# Designing a Minibinder Against Levodione Reductase

The target is levodione reductase from *Fusarium*.

Target sequence (possibly one domain of the protein): MASFDGKSIAITGAASGIGLAVAKLLASRRAQLSLADMNKAGLEAALKSLPGDGHIITQVDVSDSQEVNAWIEKTVSVFGKLNGAVNMAGVFTHGTCLRDETDDKWDFIMGVNARGVFNCLRAELHHIKSGGSIVSAASVDGQAGFANASVYCASKHAVIGMSRSAAKENENIRINCVAPGSVRTPMMEGEGMAKAVEAEVALQVQKRPAEPHEIANVIAFLLGEEASFVTGAVYNVDGGWIC

Starting binder, a 71-residue minibinder: SFSFFSSSDDFEEAVKTLIFIMKKLKASANSGGGSSSERLRRYWRLFRRMRKEAEENGNEEVLELMRDFMR

Computed backbone of the complex, before any changes:
């Protein structure tokens, strides 16, 4: 198990889901963490759940470049450095066919998922130490089209495009994406959800949602020294969905 | 058809995110920001669509969040 002792890592989407799973894993490996999410109460709960001392939390709207810049500057001010970053913040709304999609969904989804990752990548690259690593959340939707998901697909394709471009520009910083398929959420346990979950995982070779920690393990690998020759990659963690 | 693509992105979290952004836009619009007012109007349309979806699905937790915001 790779150690992150002495490493400063910034994480968005850290209050829940994959982002929280990453935070727990990296803290258990002795990383110092700067956690960002819009959910302040969720961040406070996340902080209490982490081993180690000295982690910081910041309420951040990733679609606001000034807030992202201030958050990364605070991270460097408190920890003295930035060694890695994990851009997990994102939103999804139920869609419709493209011809009937709305400007408000475009603004919201693109603002958080595409603009938000752009803001984070730009701020992180101004501060990250040589030898550092950045991982951003794509999706199977960032590599294929799916009916009734045009805006979400566009946003995740944009993440991949930006990540690949930035990787070509930064020989001393590794820049990668993870592309999850179906991942377990509390909503999957809700009334009437079993059929929807079954239908979704039927598209995967592994006929189940991944656990958040299964995605977090790949993210930790990409952040660590064992991934030293991995950059510009889109790592499928989708149970064989896109292959 | 329900989707779990990129599982960090669920409906309740999207509603919380939208509400948070809308509160910030309301503060900016009170300072005379014309572009903030336009974005806020678009996001009120989205809010109403999401509330309708929550009503159709019987999602009382989300509906309570939305009611609290509208107070």
């Amino acid at each position: 198990m790779a150690s992150f002792d002495g490493k400063s890592i910034a994480i968005t989407g850290a209050a829940s889901g994959i982002g929280l799973a990453v935070a727990k894993l990296l803290a258990s490996r002795r990383a110092q963490l700067s956690l960002a999410d819009m959910n302040k109460a969720g961040l406070e709960a996340a902080l209490k759940s982490l081993p180690g001392d000295g982690h910081i939390i910041t309420q951040v709207d990733v679609s606001d470049s000034q807030e992202v810049n201030a958050w990364i500057e605070k991270t460097v001010s408190v920890f003295g450095k930035l060694n890695g970053a994990v851009n997990m913040a994102g939103v999804f709304t139920h869609g419709t066919c493209l011809r009937d999609e709305t400007d408000d969904k475009w603004d919201f989804i693109m603002g958080v998922n595409a603009r938000g990752v752009f803001n984070c990548l730009r701020a992180e690259l101004h501060h990250i130490k040589s030898g550092g690593s950045i991982v951003s959340a794509a999706s199977v939707d960032g590599q294929a089209g799916f009916a009734n998901a045009s805006v979400y697909c566009a946003s995740k394709h944009a993440v991949i495009g930006m990540s690949r471009s930035a990787a070509k520009e930064n020989e001393n910083i590794r820049i990668n994406c993870v592309a999850p398929g179906s991942v377990r959420t509390p909503m999957m346990e809700g009334e009437g959800m079993a059929k929807a979950v079954e239908a979704e995982v039927a598209l995967q070779v592994q006929k189940r949602p991944a656990e958040p920690h299964e995605i977090a393990n790949v993210i930790a690998f990409l952040l660590g020294e064992e991934a030293s020759f991995v950059t510009g990659a889109v790592y499928n963690v989708d149970g064989g969905w896109i292959c | 058809s329900f989707s779990f693509f990129s599982s960090s992105d669920d409906f309740e979290e999207a509603v919380k995110t939208l509400i948070f952004i809308m509160k910030k836009l309301k503060a900016s619009a009170n300072s005379g920001g014309g572009s903030s007012s336009e974005r806020l109007r678009r996001y009120w349309r989205l809010f109403r669509r999401m509330r309708k979806e929550a009503e159709e699905n019987g999602n009382e937790e989300v509906l309570e969040l939305m009611r609290d915001f509208m107070r």

Every structure, contact and change in binding described here was computed, not measured in a laboratory.

## 1. S6N/R45A

The first round changed a loop residue and a helix 2 residue of the binder. Ser6 had no steady contact with the target, and Arg45 only grazed the target's Asp104. The double substitution ranked about level with the start, so the starting design remained the best design so far. The binder shifted in its modelled pose. Asn6 hydrogen-bonded to the target's Ser139 and packed on Tyr152, while Ala45 still only grazed Asp104. Why these gains brought no advantage is not clear from the contacts.

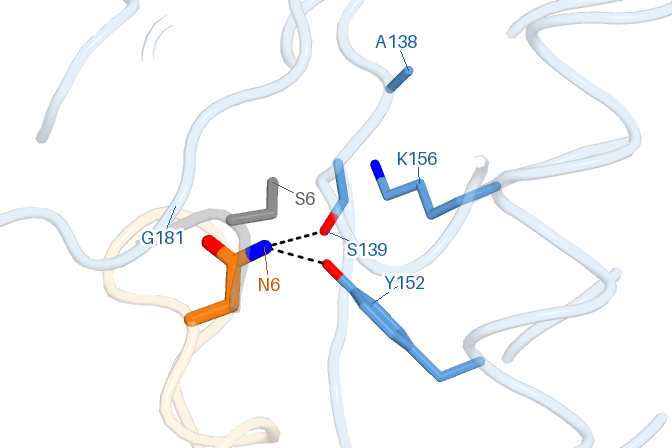
S6N beside target residues Ser139 and Tyr152, with the old side chain in gray, the new one in orange and the target's residues in blue. Only one of the repeated predictions is pictured each time, with dashes for its possible hydrogen bonds; a bond that most other predictions lack is treated as absent in the text.

## 2. I21E/R42N

Ile21, on helix 1, packed against the target's Asp61 and Phe108. Arg42, on helix 2, formed a salt bridge with Asp107. With both replaced, the modelled interaction became far weaker, and the best design so far stood. The variant had no reliable predicted pose, so its new contacts cannot be read. Glu21 would put a negative charge near the negative Asp61, a likely source of repulsion, though the pairing leaves this untested.

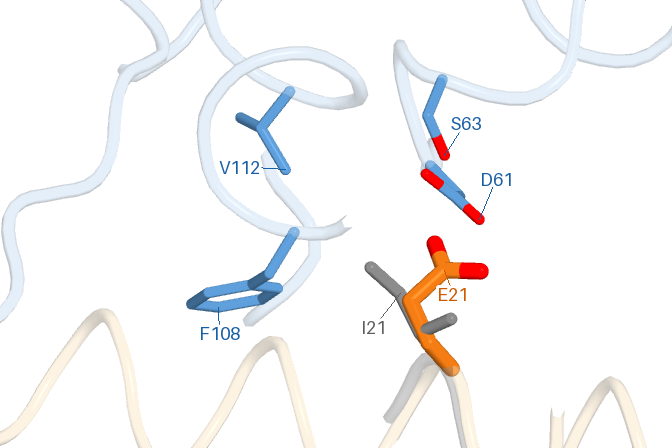
I21E, laid onto the earlier design's pose, near target residues Asp61 and Phe108.

## 3. Y43F/L46N

Both substitutions fell on helix 2. The side chain of Tyr43 hydrogen-bonded to the backbone of the target's Asp107 and packed on Asp107 and Phe108; Leu46 lay against Asp104 and Phe108. The pair was inferior by the score and was not kept. Its placement on the target could not be predicted with confidence. Polar Asn46 is probably a poorer partner than Leu for the aromatic Phe108, but Y43F may have contributed too.

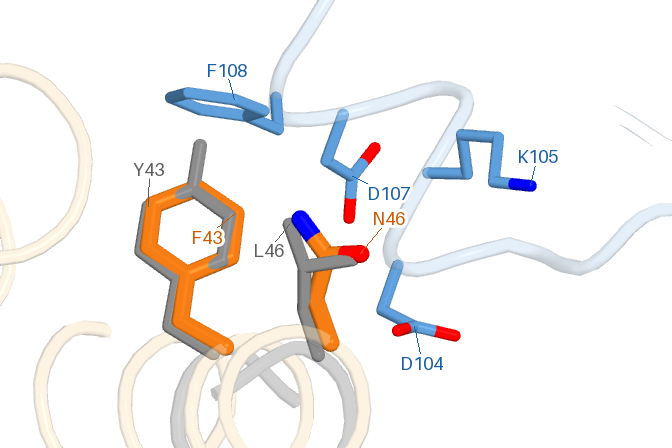
Y43F and L46N near target residues Asp104, Asp107 and Phe108.

## 4. K16R/I21A

This round returned to helix 1 of the starting design, where Lys16 packed on the target's Met38 and Ile21 on Asp61 and Phe108. Predicted binding was essentially unchanged, and the substitutions were not carried forward. Arg16 merely brushed Asn39, and the small Ala21 brushed Met38. Elsewhere, the binder's Lys24 gained a salt bridge with the target's Asp61, which may have offset the lost packing.

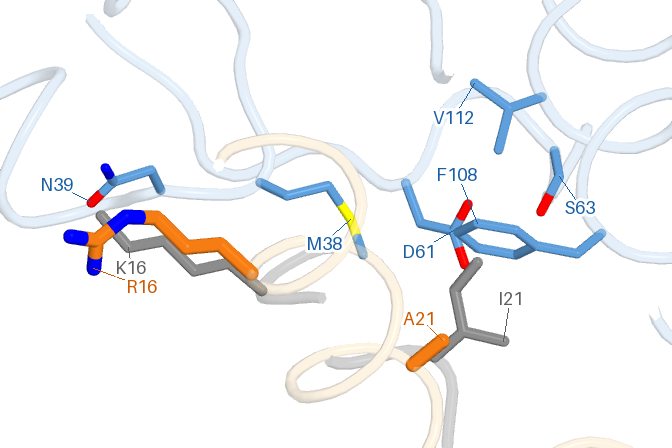
K16R and I21A near target residues Met38, Asn39, Asp61 and Phe108.

## 5. D10F/L46V

Asp10, in the binder's loop, made only slight contact with the target's Phe92, Thr185 and Met187. Leu46 on helix 2 packed on Asp104 and Phe108. The double variant ranked lower, leaving the best design so far as it was. No trustworthy pose emerged. Val is smaller than Leu and may have filled the space beside Phe108 less well, although D10F cannot be excluded as the cause.

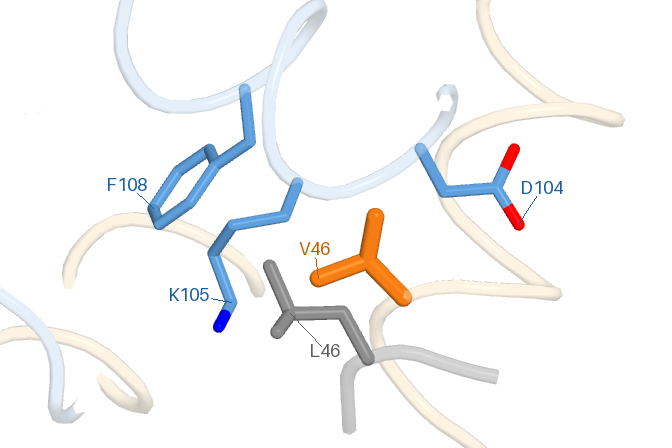
L46V near target residues Asp104, Lys105 and Phe108.

## 6. D9N/Y43I

In the loop, the side chain of Asp9 hydrogen-bonded to the backbone of the target's Val91 and packed on Phe92. Tyr43 made its hydrogen bond to the backbone of Asp107 while packing on Asp107 and Phe108. Together the substitutions were predicted to weaken binding, and neither was retained. The resulting pose was too uncertain to interpret. Ile has no hydroxyl group, so it could not replace Tyr43's hydrogen bond; that may be part of the loss.

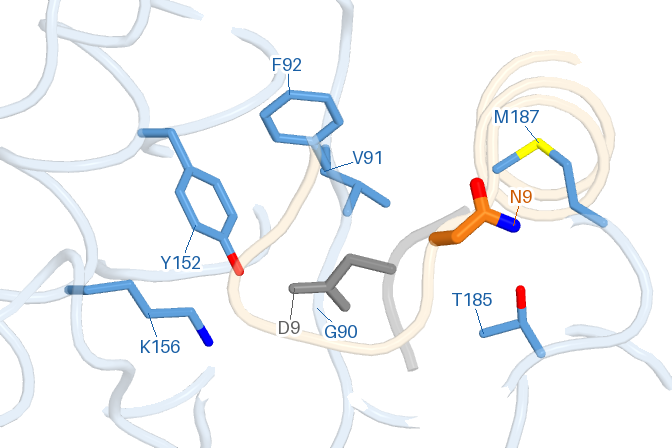
D9N, laid onto the earlier design's pose, near target residues Val91, Phe92 and Tyr152.

## 7. L18M/F20P

Leu18 and Phe20 both sit on helix 1. The first packed on the target's Phe108, the second on Met38, Gln59 and Asp61. Replacing them gave a design that was inferior by the score, and it was set aside. Its contacts could not be assigned reliably. Pro is poorly suited to the middle of a helix, so F20P may have disturbed the segment that presents these side chains.

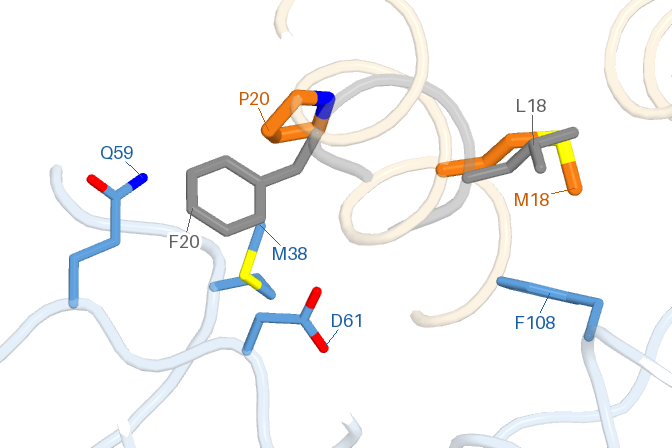
L18M and F20P near target residues Met38, Gln59, Asp61 and Phe108.

## 8. F11K/K24A

Phe11, at the start of helix 1, had no steady contact with the target. Lys24, farther along, packed on Asp61 and formed a salt bridge with Glu67. The pair ranked far lower, so the best design so far was still the start. Once again the predicted pose was unreliable. K24A removes a positive charge from an acidic part of the target, a plausible reason for the drop, though F11K was not tested separately.

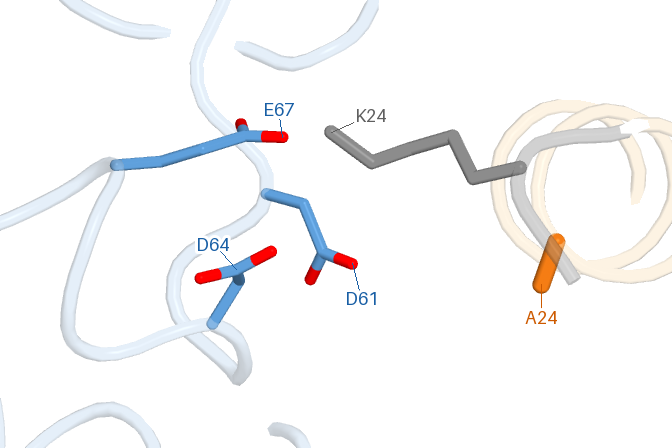
K24A, laid onto the earlier design's pose, near target residues Asp61, Asp64 and Glu67.

## 9. F2N/R42S

Phe2, in the binder's loop, packed on the target's Met187, Met193 and Ala196, while Arg42 held its salt bridge with Asp107. This double substitution was predicted to strengthen binding and became the best design so far. The pose shifted: Asn2 now lightly touched Phe146, Ala147 and Asn148, and Ser42 hydrogen-bonded to Asp107. The binder's Asp9 also gained a hydrogen bond to Thr185. Ser42 may serve by keeping a polar link to Asp107 without a charge, but the two substitutions were not separated.

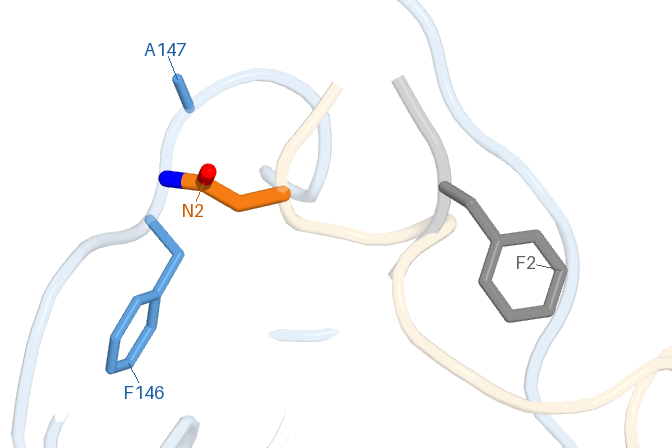
F2N near target residues Phe146 and Ala147, with the old binder laid onto the new pose.

## 10. F4S/A14V

In the updated design, loop residue Phe4 had no steady target contact, and Ala14 on helix 1 packed on the target's Phe108. The new pair was inferior by the score and was not adopted. Ser4 only skimmed Phe92 and Glu200, whereas Val14 kept Phe108 and added Thr93. Asp9 lost its hydrogen bond to Thr185. These mixed changes do not clearly explain the result.

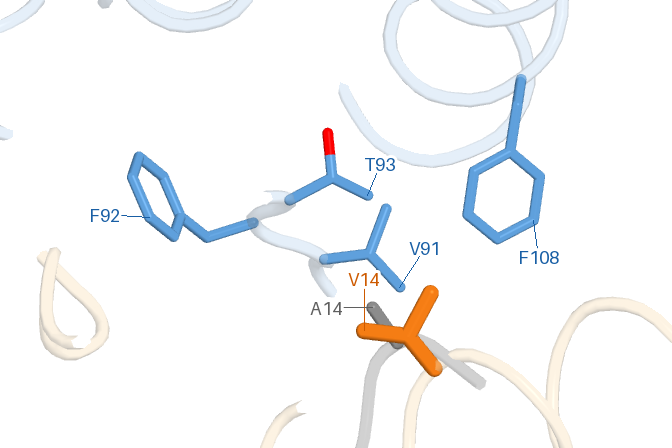
A14V near target residues Thr93 and Phe108.

## 11. T17V/F20E

On helix 1, Thr17 packed on the target's Val91 and Phe108, and Phe20 on Met38, Gln59, Val60 and Asp61. The variant was nearly indistinguishable from the best design so far, which was left unaltered. Val17 kept both of Thr17's partners, but Glu20 retained only Met38. After a shift in pose, Lys24 formed salt bridges with Asp61 and Asp64, perhaps compensating for the lost aromatic packing.

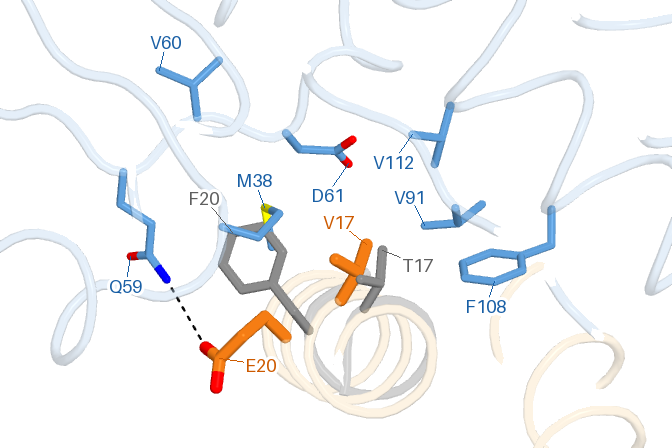
T17V and F20E near target residues Met38, Asp61, Val91 and Phe108.

## 12. S8G/I21Q

Ser8, in the loop, just reached the target's Met187, and Ile21 packed on Asp61. The modelled interaction became much stronger, and both substitutions entered the best design so far. Gln21 hydrogen-bonded to Asp61 and Ser63 while packing on Asp61 and Phe108; Gly8 lightly touched Val183 and Thr185. The pose shifted, and Ser6 gained a backbone hydrogen bond to Tyr152. Gln is polar but uncharged, so it probably suits Asp61 better than Glu would, although S8G may share the credit.

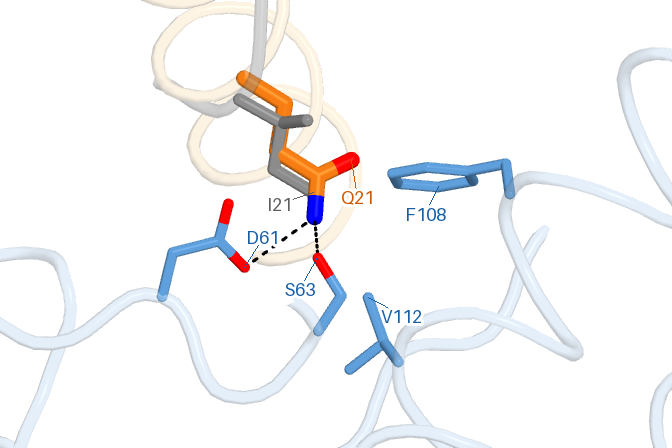
I21Q near target residues Asp61, Ser63 and Phe108.

## 13. F5P/F11Y

Phe5, in the loop, packed on the target's Met188, Ala196, Val197 and Glu200. Phe11 packed on Met187. Changing both was predicted to weaken binding, and the previous design was kept. Pro5 packed on Phe92 instead, while Tyr11 kept Met187 and added Thr93 and His94. Ser7 lost its hydrogen bond to Ser139. Pro is smaller than Phe and not aromatic, so losing Phe5's largely nonpolar contacts is the likelier cause.

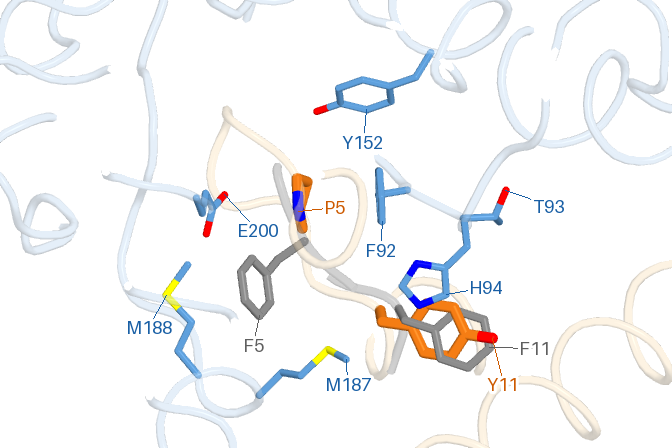
F5P and F11Y near target residues Phe92, His94, Met187 and Met188.

## 14. S6L/S42Y

Ser6 now packed on the target's Phe92 and Tyr152, with its backbone hydrogen-bonded to Tyr152. Ser42, on helix 2, just touched Asp104. The double variant ranked far lower and was dropped. Leu6 kept the backbone hydrogen bond and packed on Tyr152 and Trp241; Tyr42 made only slight contact with Asp104 and Asp107. Elsewhere, Arg49 lost its hydrogen bond to Thr102. A bulky, nonpolar Leu may fit these partly polar surroundings poorly, but S42Y could also be responsible.

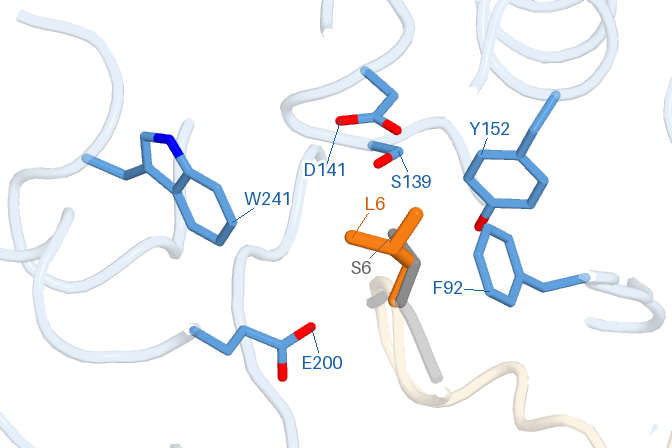
S6L near target residues Phe92, Tyr152 and Trp241.

## 15. L18F/R49K

Leu18 on helix 1 packed on the target's Phe108. On helix 2, Arg49 hydrogen-bonded to Thr102, packed on it, and formed a salt bridge with Asp104. Predicted binding weakened greatly, and the best design so far did not change. Phe18 still packed on Phe108, but Lys49 had no steady target contact. Lys carries the same charge as Arg, so the loss probably reflects broken contacts, not a change of charge.

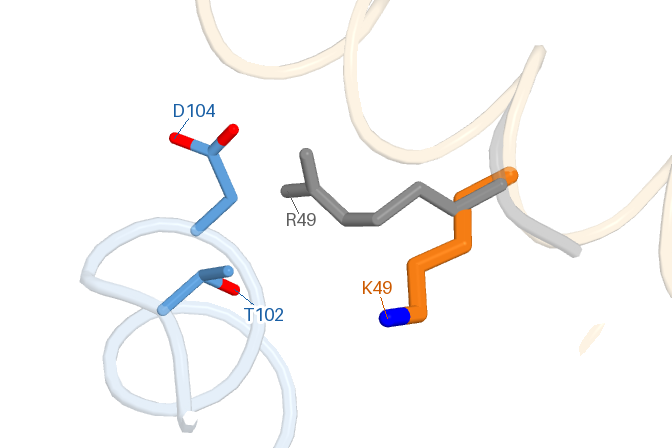
R49K near target residues Thr102 and Asp104.

## 16. S3L/N59L

Two polar loop residues, near opposite ends of the binder, became Leu. Ser3 had packed on the target's His94, and Asn59 had barely met Met187. The resulting design was superior by the score and became the best design so far, with both substitutions retained. Leu3 packed on Phe92 and Gly95 and shared a backbone-to-backbone hydrogen bond with Gly95. Leu59 packed on Met187. Nonpolar side chains probably suit Phe92 and Met187 better, though the contributions were not separated.

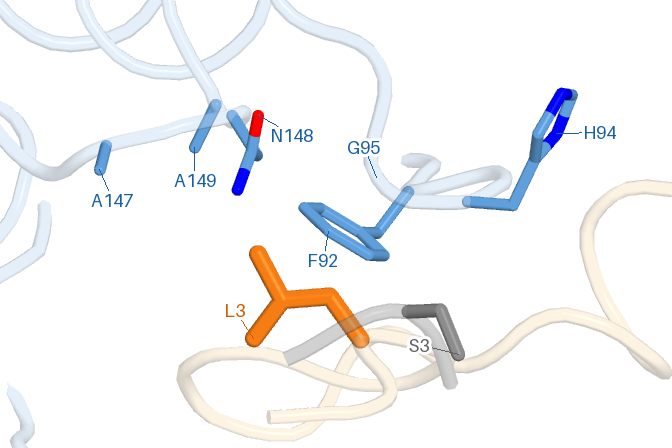
S3L near target residues Phe92, His94 and Gly95.

## 17. F20Y/L59Y

Phe20 packed on the target's Met38, Gln59 and Asp61, and the newly introduced Leu59 on Met187. With Tyr at both positions, the design ranked far lower and was rejected. Tyr20 kept all of Phe20's partners. Tyr59 packed on His94, Met187 and Met193 and hydrogen-bonded to His94, while Glu53 lost its packing on His94. The contacts do not account for so large a drop.

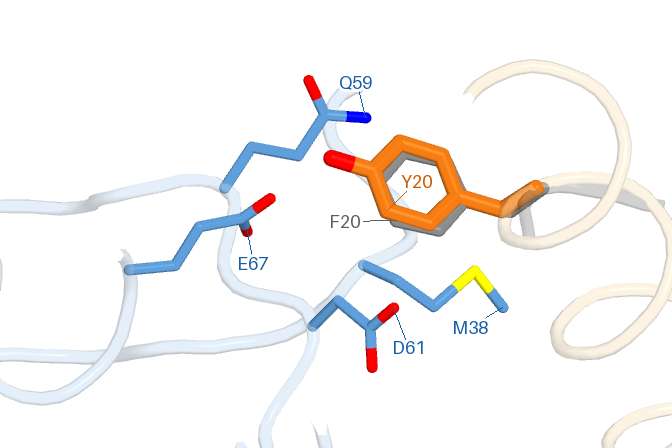
F20Y near target residues Met38, Gln59 and Asp61.

## The best design

The overall best was the design from round 16, carrying F2N, S3L, S8G, I21Q, R42S and N59L. It was predicted to bind far better than the start, with a confident modelled interface.

Best binder sequence: SNLFFSSGDDFEEAVKTLIFQMKKLKASANSGGGSSSERLRSYWRLFRRMRKEAEENGLEEVLELMRDFMR

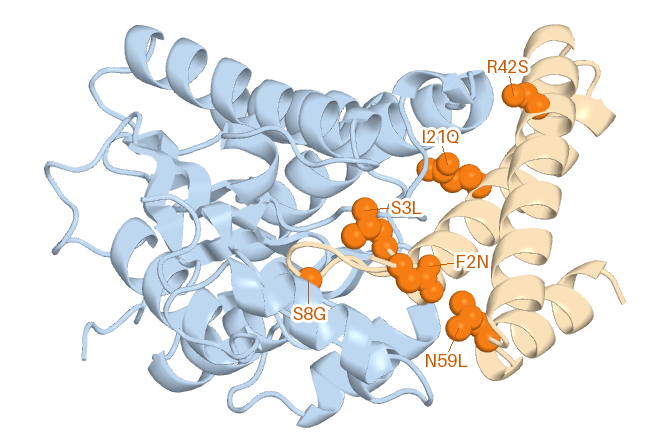
The whole final complex, with the target in pale blue, the binder in pale orange and the side chains that differ from the start as orange spheres.

## What this target wants from a binder

In the binder's first loop, the predictions favor nonpolar side chains at positions 3 and 5: Leu3 meets the target's Phe92 and Gly95, and Phe5 meets Met188, Ala196 and Val197. Between this patch and helix 1, they favor small, polar Ser6 and Ser7, near Ser139, Asp141 and Tyr152. Leu59 adds nonpolar contact with Met187.

On helix 1, Leu18 and Phe20 supply packing. Position 20 tolerated Glu in one pairing, but Pro is best avoided there. Position 21 favors Gln beside Asp61 and Ser63, and Glu looks risky. Lys24 suits the acidic group of Asp61, Asp64 and Glu67.

On helix 2, keeping Tyr43 and Leu46 against Phe108 looks prudent, since every pair that changed either ranked lower. Arg49 appears better than Lys for reaching Thr102 and Asp104. At position 42, Ser appeared in a favorable pair, while Asn and Tyr appeared in unfavorable ones.

Most of these lessons come from paired substitutions, so they are best treated as leads to test one at a time. More contacts did not always mean stronger predicted binding.